Our target is a cytosolic fatty-acid binding domain-containing protein from a gastropod, possibly just one domain of it: MDEIKEKFCGKWKLDRSENFDEFLKEMGVNFLVRKMAGSSKPEQEIRVDDDTIVVSTKAGFWNKESRMKLNEEFEEDRDGVKMKCFGKYENGVIIIDNTPIDKPDFKPQKVTREIIDNELVMIMNVGDGYLICKRYFKRLP

Our starting binder is a nanobody, numbered sequentially rather than by an antibody scheme: QVQLVESGGGLVQPGRSLRLSCAASGYDGKFYTSAWYRQAPGKQRELVASIFNKDIAVYADSVKGRFTISRDNGKNTVYLQMNSLKPEDTAVYYCNVGNSGYWGQGTQVTVSS

Let's look at the site. The target offers a hydrophobic patch made of helical Phe31, Leu32 and Met36, together with Phe61 and Trp62 from a loop. It also offers polar groups, around Asn30 and on the loop carrying Asp79 and Gly80. The binder's CDR2 and framework Leu47 cover the patch and Asn30, while CDR1 and CDR3 meet Asp79. However plausible they seem, all the structures and binding effects here are computed, not measured.

## Trial 1: Tyr32Leu

We begin in CDR1, where binder Tyr32 rests against target Asp79 and hydrogen-bonds to it through the backbone. Variant Tyr32Leu, modelled against the target, shows a gain in affinity and becomes the running best. Leucine keeps the same contacts, so they don't explain the gain. Perhaps a smaller, aliphatic side chain fits more easily.

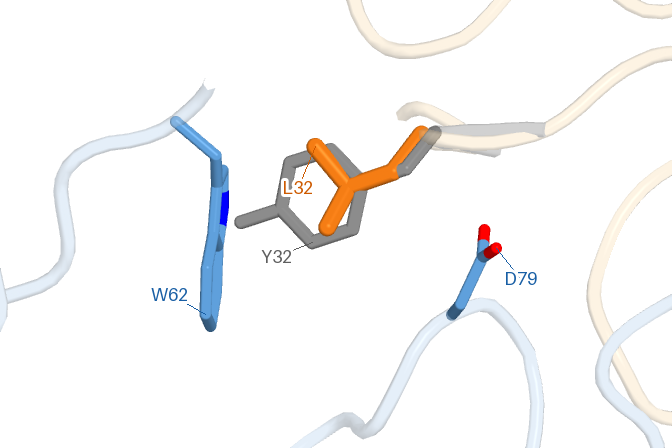
Tyr32Leu beside target Trp62 and Asp79, with the old side chain gray, the new one orange and target residues blue. In every panel, a dashed line is a polar contact in that particular model; a bond that most other predictions lack is treated as absent in the text.

## Trial 2: Leu32Phe and Phe52His

Binder Leu32 touches target Asp79, and Phe52 in CDR2 sits among target Val33, Met36, Phe61 and Trp62. As a variant of the running best, Leu32Phe with Phe52His is predicted to be a far weaker binder, and we keep neither. No reliable pose emerges. Polar histidine may suit that greasy patch poorly, but we can't separate the substitutions.

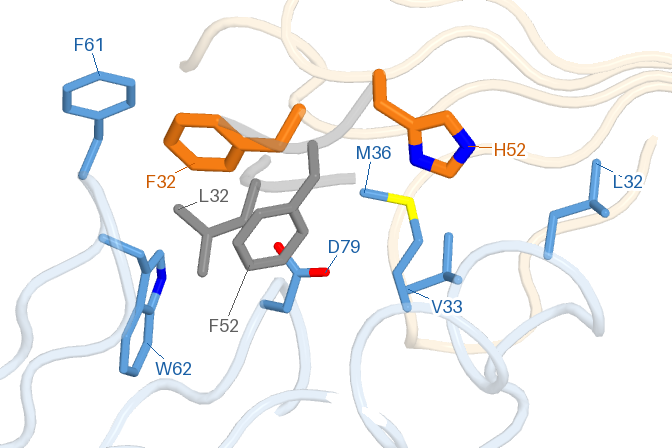
Leu32Phe and Phe52His, with target Leu32, Val33, Met36, Phe61, Trp62 and Asp79.

## Trial 3: Asn53Gly

Binder Asn53, in CDR2, has no lasting contact with the target. The Asn53Gly variant is expected to bind about as well as the running best, which stays unchanged. Glycine grazes target Phe61, and binder Lys54 now lies against that residue, bonding backbone to backbone. Glycine's extra flexibility may offset what those contacts offer.

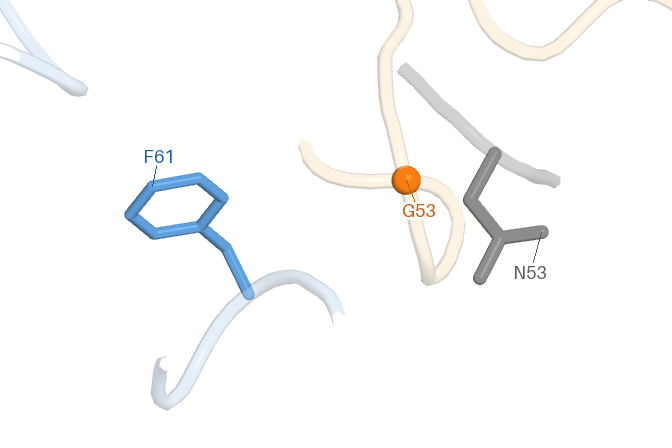
Asn53Gly beside target Phe61.

## Trial 4: Thr33Gln and Asn53Gly

Now Asn53Gly returns alongside Thr33Gln in CDR1, where the threonine hydrogen-bonds to target Asp79 through side chain and backbone. With this pair, the binder is predicted to bind more tightly, and both carry forward.

Gln33 keeps the backbone bond, lies along target Val29 and Asn30, and hydrogen-bonds to the backbone of Gly28 and Asn30. Binder Tyr27 also gains contacts with target Asp77 and Gly80, while binder Phe31 leaves Gly80. Since glycine alone was neutral, glutamine's longer polar reach is the likelier cause, though the two may cooperate.

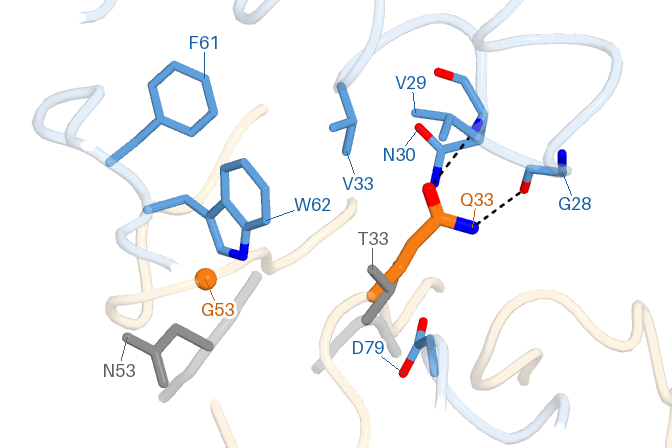
Thr33Gln and Asn53Gly, with target residues including Gly28, Val29, Asn30, Phe61 and Asp79.

## Trial 5: Phe52Tyr

Phe52Tyr adds a hydroxyl to the binder ring that meets target Val33, Met36, Phe61 and Trp62. For this substitution, predicted binding is essentially unaffected, and Phe52 stays. Tyrosine touches the same residues, suggesting that the ring is what counts. A new hydrogen bond from binder Tyr102 to target Lys103 brings no evident benefit.

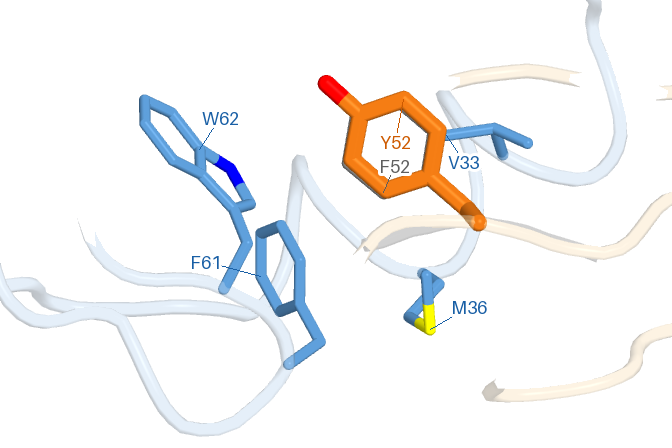
Phe52Tyr among target Val33, Met36, Phe61 and Trp62.

## Trial 6: Tyr27Pro

In CDR1, binder Tyr27 leans on target Asp77 and Gly80, hydrogen-bonding to the aspartate and to the glycine's backbone. Variant Tyr27Pro shows a large computed loss in affinity and is dropped. Proline holds no stable contact, and binder Lys54 loses contacts with target Gly60 and Phe61. Removing the ring and hydroxyl probably matters, and proline may also distort the loop.

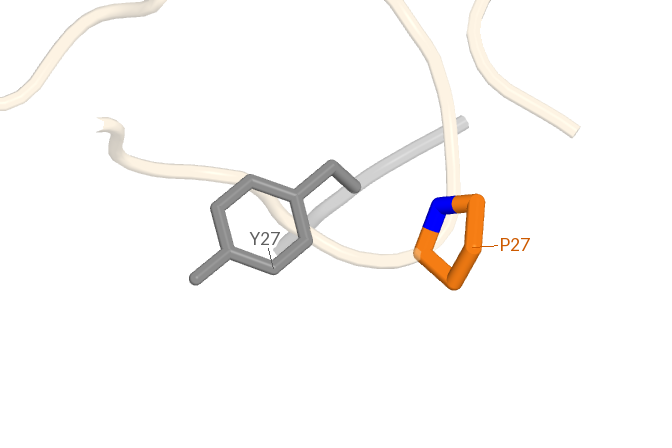
Tyr27Pro, with the old binder laid onto the new pose and no target residue near enough to draw.

## Trial 7: Gln33Tyr and Val58Thr

Binder Gln33 links the target's Gly28 to Asn30 stretch with Asp79, while Val58 in CDR2 touches target Leu32. Compared with the running best, Gln33Tyr with Val58Thr is modelled as a much weaker binder, so we set it aside. Its placement is too uncertain to read contacts from. Tyrosine might crowd the loop, or threonine might spoil a hydrophobic contact.

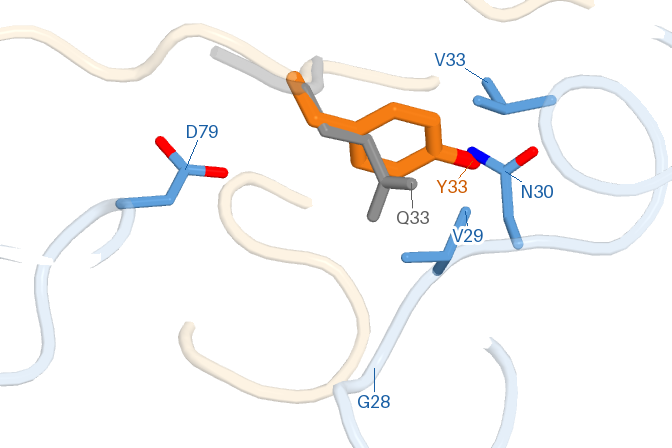
Gln33Tyr laid onto the earlier design's pose, with target Gly28, Val29, Asn30, Val33 and Asp79.

## Trial 8: Ser50Gly

Binder Ser50, in CDR2, hydrogen-bonds to target Asn30. The Ser50Gly variant is expected to bind far less tightly than the running best, so serine stays. There is no dependable pose to inspect, but glycine has no hydroxyl to offer Asn30, and it may loosen the binder's backbone too.

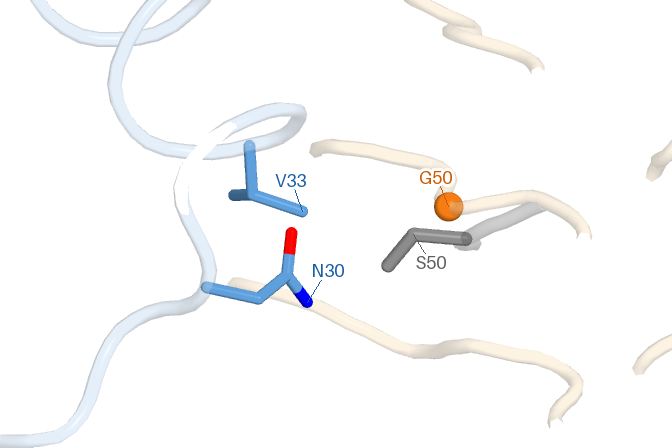
Ser50Gly near target Asn30 and Val33.

## Trial 9: Phe31Asp

The binder's own Phe31, in CDR1, only brushes target Asp79. With Phe31Asp, the modelled binder appears to bind much less tightly, and we discard it. Aspartate just grazes target Gly80. Some contacts form elsewhere, but notice that binder Tyr27 loses target Asp77 and its hydrogen bond to Gly80. A negative charge near target Asp77 and Asp79 may push CDR1 out of position.

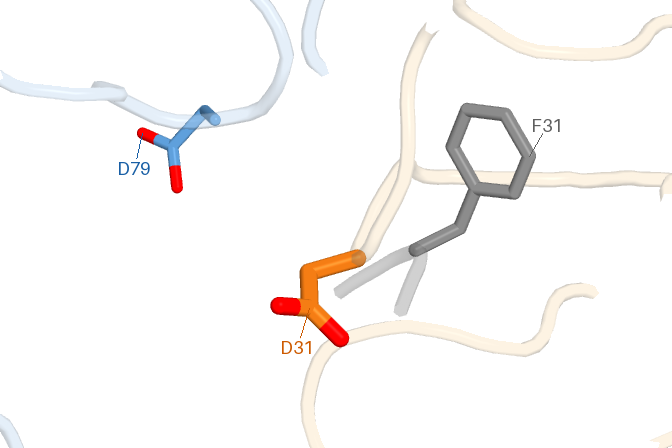
Phe31Asp beside target Asp79.

## Trial 10: Leu32Tyr

Leu32Tyr restores the starting residue where the binder's leucine now touches target Trp62 and Asp79. As for this reversal, predicted binding suffers, and leucine stays. Tyrosine keeps those contacts, but binder Phe52 loses target Trp62, and binder Lys54 loses its bond to target Gly60. The bulkier ring may disturb its neighbors, which would agree with the first trial.

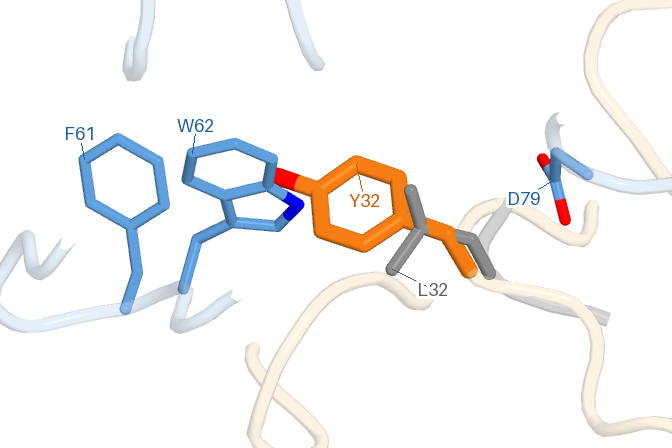
Leu32Tyr with target Phe61, Trp62 and Asp79.

## Trial 11: Phe52Thr

We return to binder Phe52, nestled against target Val33, Met36, Phe61 and Trp62. Variant Phe52Thr, modelled against the target, shows a loss in affinity and isn't kept. The binder adopts a different pose, with threonine skimming target Tyr130 and Leu131. A small polar residue seemingly cannot hold the patch as phenylalanine or tyrosine does.

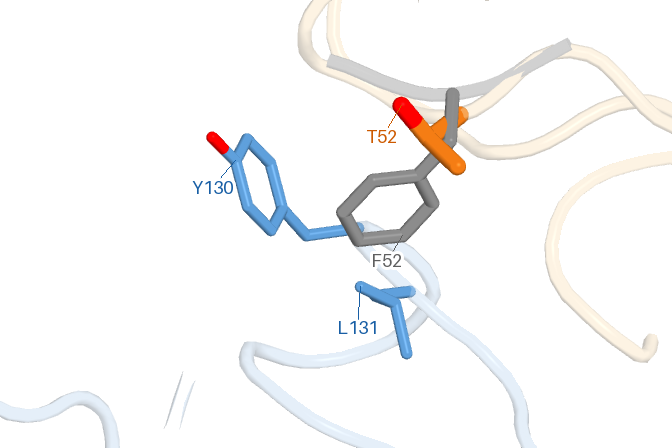
Phe52Thr near target Tyr130 and Leu131, with the old binder laid onto the new pose.

## Trial 12: Asn99Phe

Over in CDR3, binder Asn99 touches target Met27 and Asp79, hydrogen-bonding to the backbone of each. As a variant of the running best, Asn99Phe is predicted to be a stronger binder, and we carry it forward.

The bond to target Met27 goes, but the backbone pairing with Asp79 survives, and the ring spreads across target Met27, Gly28, Val29, Arg78 and Asp79. Burying that broader surface probably outweighs the lost hydrogen bonding.

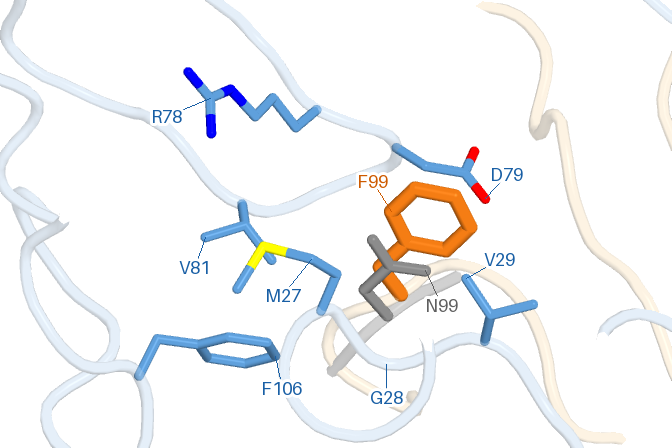
Asn99Phe among target residues including Met27, Gly28, Val29, Arg78 and Asp79.

## Trial 13: Ile56Ser

Binder Ile56, in CDR2, rests on target Met36 and Phe61. The Ile56Ser variant should, by prediction, bind about as well as the running best, which keeps isoleucine. Serine still meets Met36 but no longer reaches Phe61, so that contact seems to contribute little.

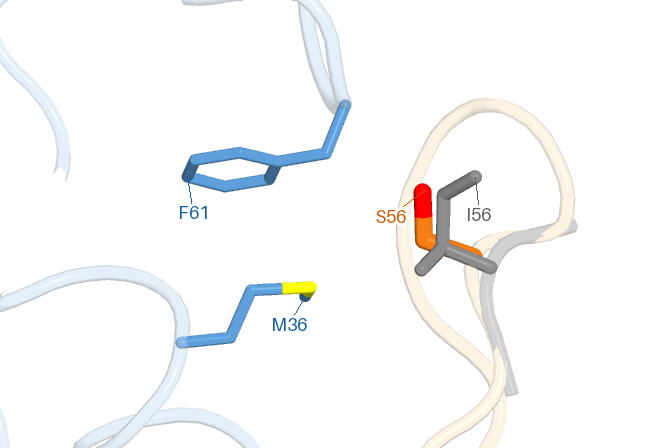
Ile56Ser beside target Met36 and Phe61.

## Trial 14: Ser50Gly

Ser50Gly comes up again, now with binder Phe99 in place and the serine still bonded to target Asn30. With glycine, the binder is computed to bind far less tightly, and serine remains. This time we can read the pose. Gly50 makes no sustained contact, binder Phe99 loses target Gly28 and Arg78, and binder Val58 loses target Met36. The serine's hydrogen bond may help seat the wider interface.

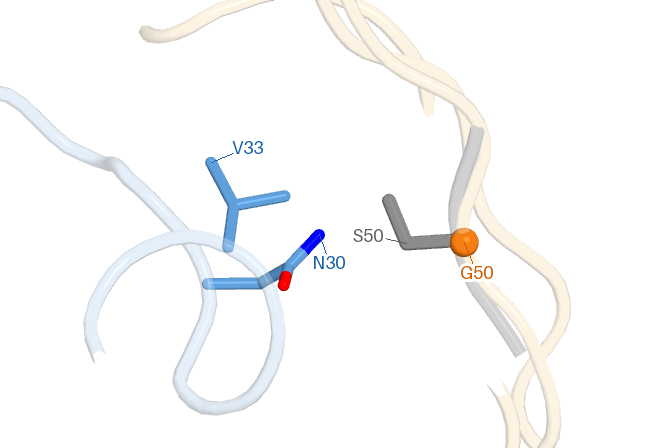
Ser50Gly with target Asn30 and Val33.

## Trial 15: Ser100Ala

Ser100Ala removes a hydroxyl from a CDR3 residue that touches target Lys103. Here, predicted binding improves, and alanine joins the running best. It lies against target Gly80 and pairs backbone to backbone with Asp79, although binder Val58 loses target Met36 and binder Phe99 loses target Arg78. A methyl group can't make the new hydrogen bond itself, so it presumably lets the main chain settle closer.

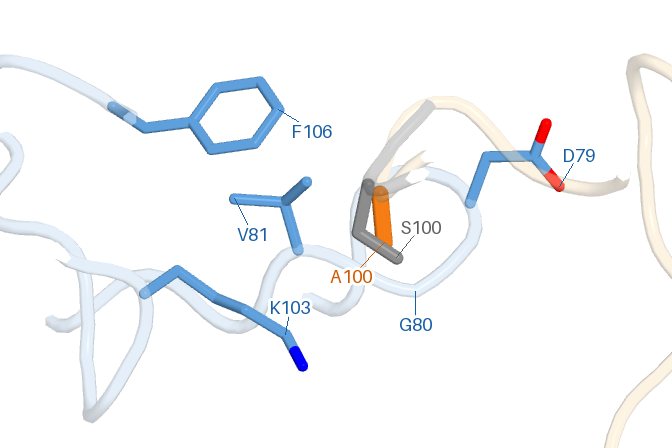
Ser100Ala with target Asp79, Gly80, Val81, Lys103 and Phe106.

## Trial 16: Gln33Leu and Tyr59Met

Binder Gln33 hydrogen-bonds to the backbone of target Gly28 and Asn30, whereas Tyr59 in CDR2 hardly reaches target Leu32. Variant Gln33Leu with Tyr59Met shows a large predicted loss in affinity, and neither is kept. Leu33 retains only its backbone bond to target Asp79, binder Ala100 loses its pairing with that residue, and Met59 stays peripheral. Losing the amide is the likelier cause, though this trial doesn't isolate it.

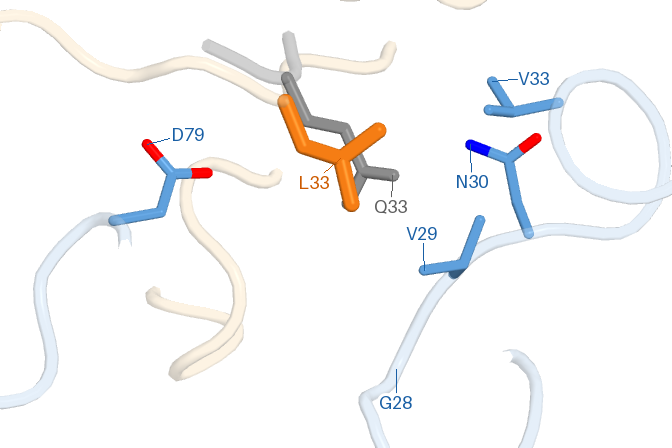
Gln33Leu with target Gly28, Val29, Asn30, Val33 and Asp79.

## Trial 17: Tyr27Asn and Leu32Phe

Binder Tyr27 holds target Asp77 and Gly80, and binder Leu32 meets target Trp62 and Asp79. Relative to the running best, Tyr27Asn with Leu32Phe is modelled as a far weaker binder and is dropped. Asparagine finds no steady partner. Phe32 lies against target Phe61 and Trp62, while binder Phe52 loses Trp62, as it did with Leu32Tyr. Either substitution, or both, could be responsible.

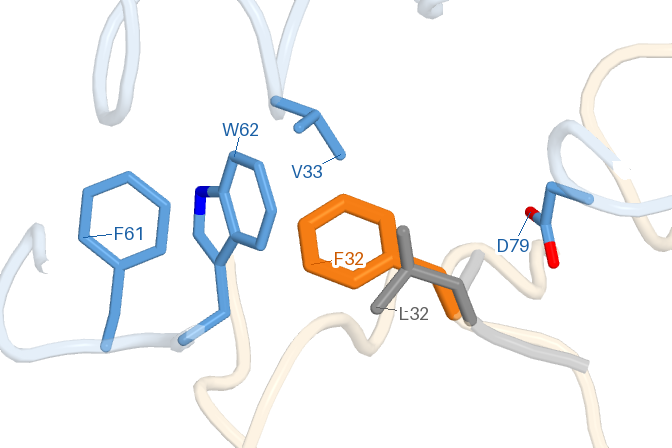
Leu32Phe with target Val33, Phe61, Trp62 and Asp79.

## Trial 18: Ile56Phe

Ile56Phe enlarges the binder side chain resting on target Met36 and Phe61. This variant is expected to bind about as well as the running best, so isoleucine stays. The ring keeps both partners and adds target Gly60, and binder Val58 regains target Met36. Since serine was also neutral, this position seems tolerant of both size and polarity.

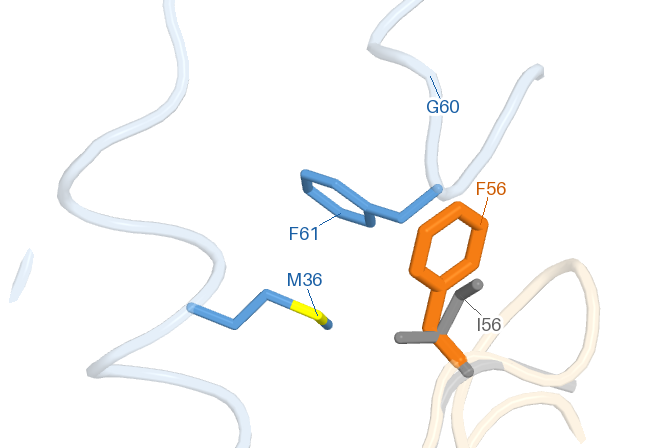
Ile56Phe beside target Met36, Gly60 and Phe61.

## What this target wants

The overall best carries Tyr32Leu, Thr33Gln, Asn53Gly, Asn99Phe and Ser100Ala. It is predicted to bind far better than the start, with a confidently modelled interface.

Here is its sequence: QVQLVESGGGLVQPGRSLRLSCAASGYDGKFLQSAWYRQAPGKQRELVASIFGKDIAVYADSVKGRFTISRDNGKNTVYLQMNSLKPEDTAVYYCNVGFAGYWGQGTQVTVSS

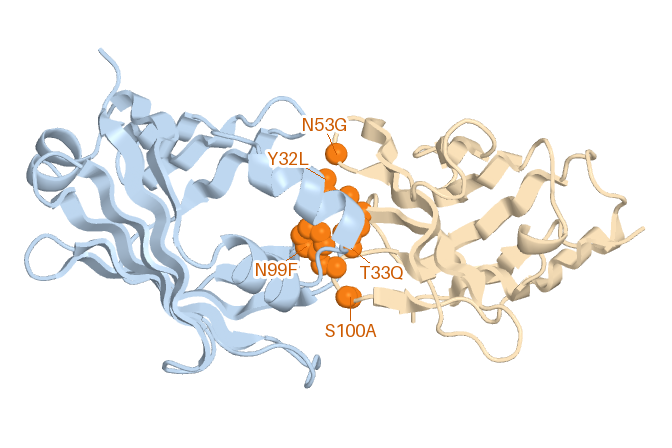
The whole final complex, with the target pale blue, the binder pale orange and the side chains that differ from the start as orange spheres.

So what should we take away? The predictions favor a binder that grips target Asp79 through its backbone, at binder positions 32, 33, 99 and 100. The preferred side chains there are leucine rather than an aromatic at 32, glutamine at 33 to reach the backbone of target Gly28 and Asn30, a broad phenylalanine at 99 and a small alanine at 100. Nearby, binder Tyr27 supplies a ring and hydroxyl for target Asp77 and Gly80.

In CDR2, the predictions favor serine at 50 for target Asn30, and phenylalanine or tyrosine at 52 for the hydrophobic patch, with more freedom at 53 and 56. Binder Leu47, Lys54, Val58 and Tyr102 also line the interface, but none was varied alone.

They argue against proline at binder position 27, aspartate at 31 near the target's acidic residues, glycine at 50 and threonine at 52. On the less direct evidence of paired substitutions, they also discourage asparagine at 27, histidine at 52 and giving up the amide at 33.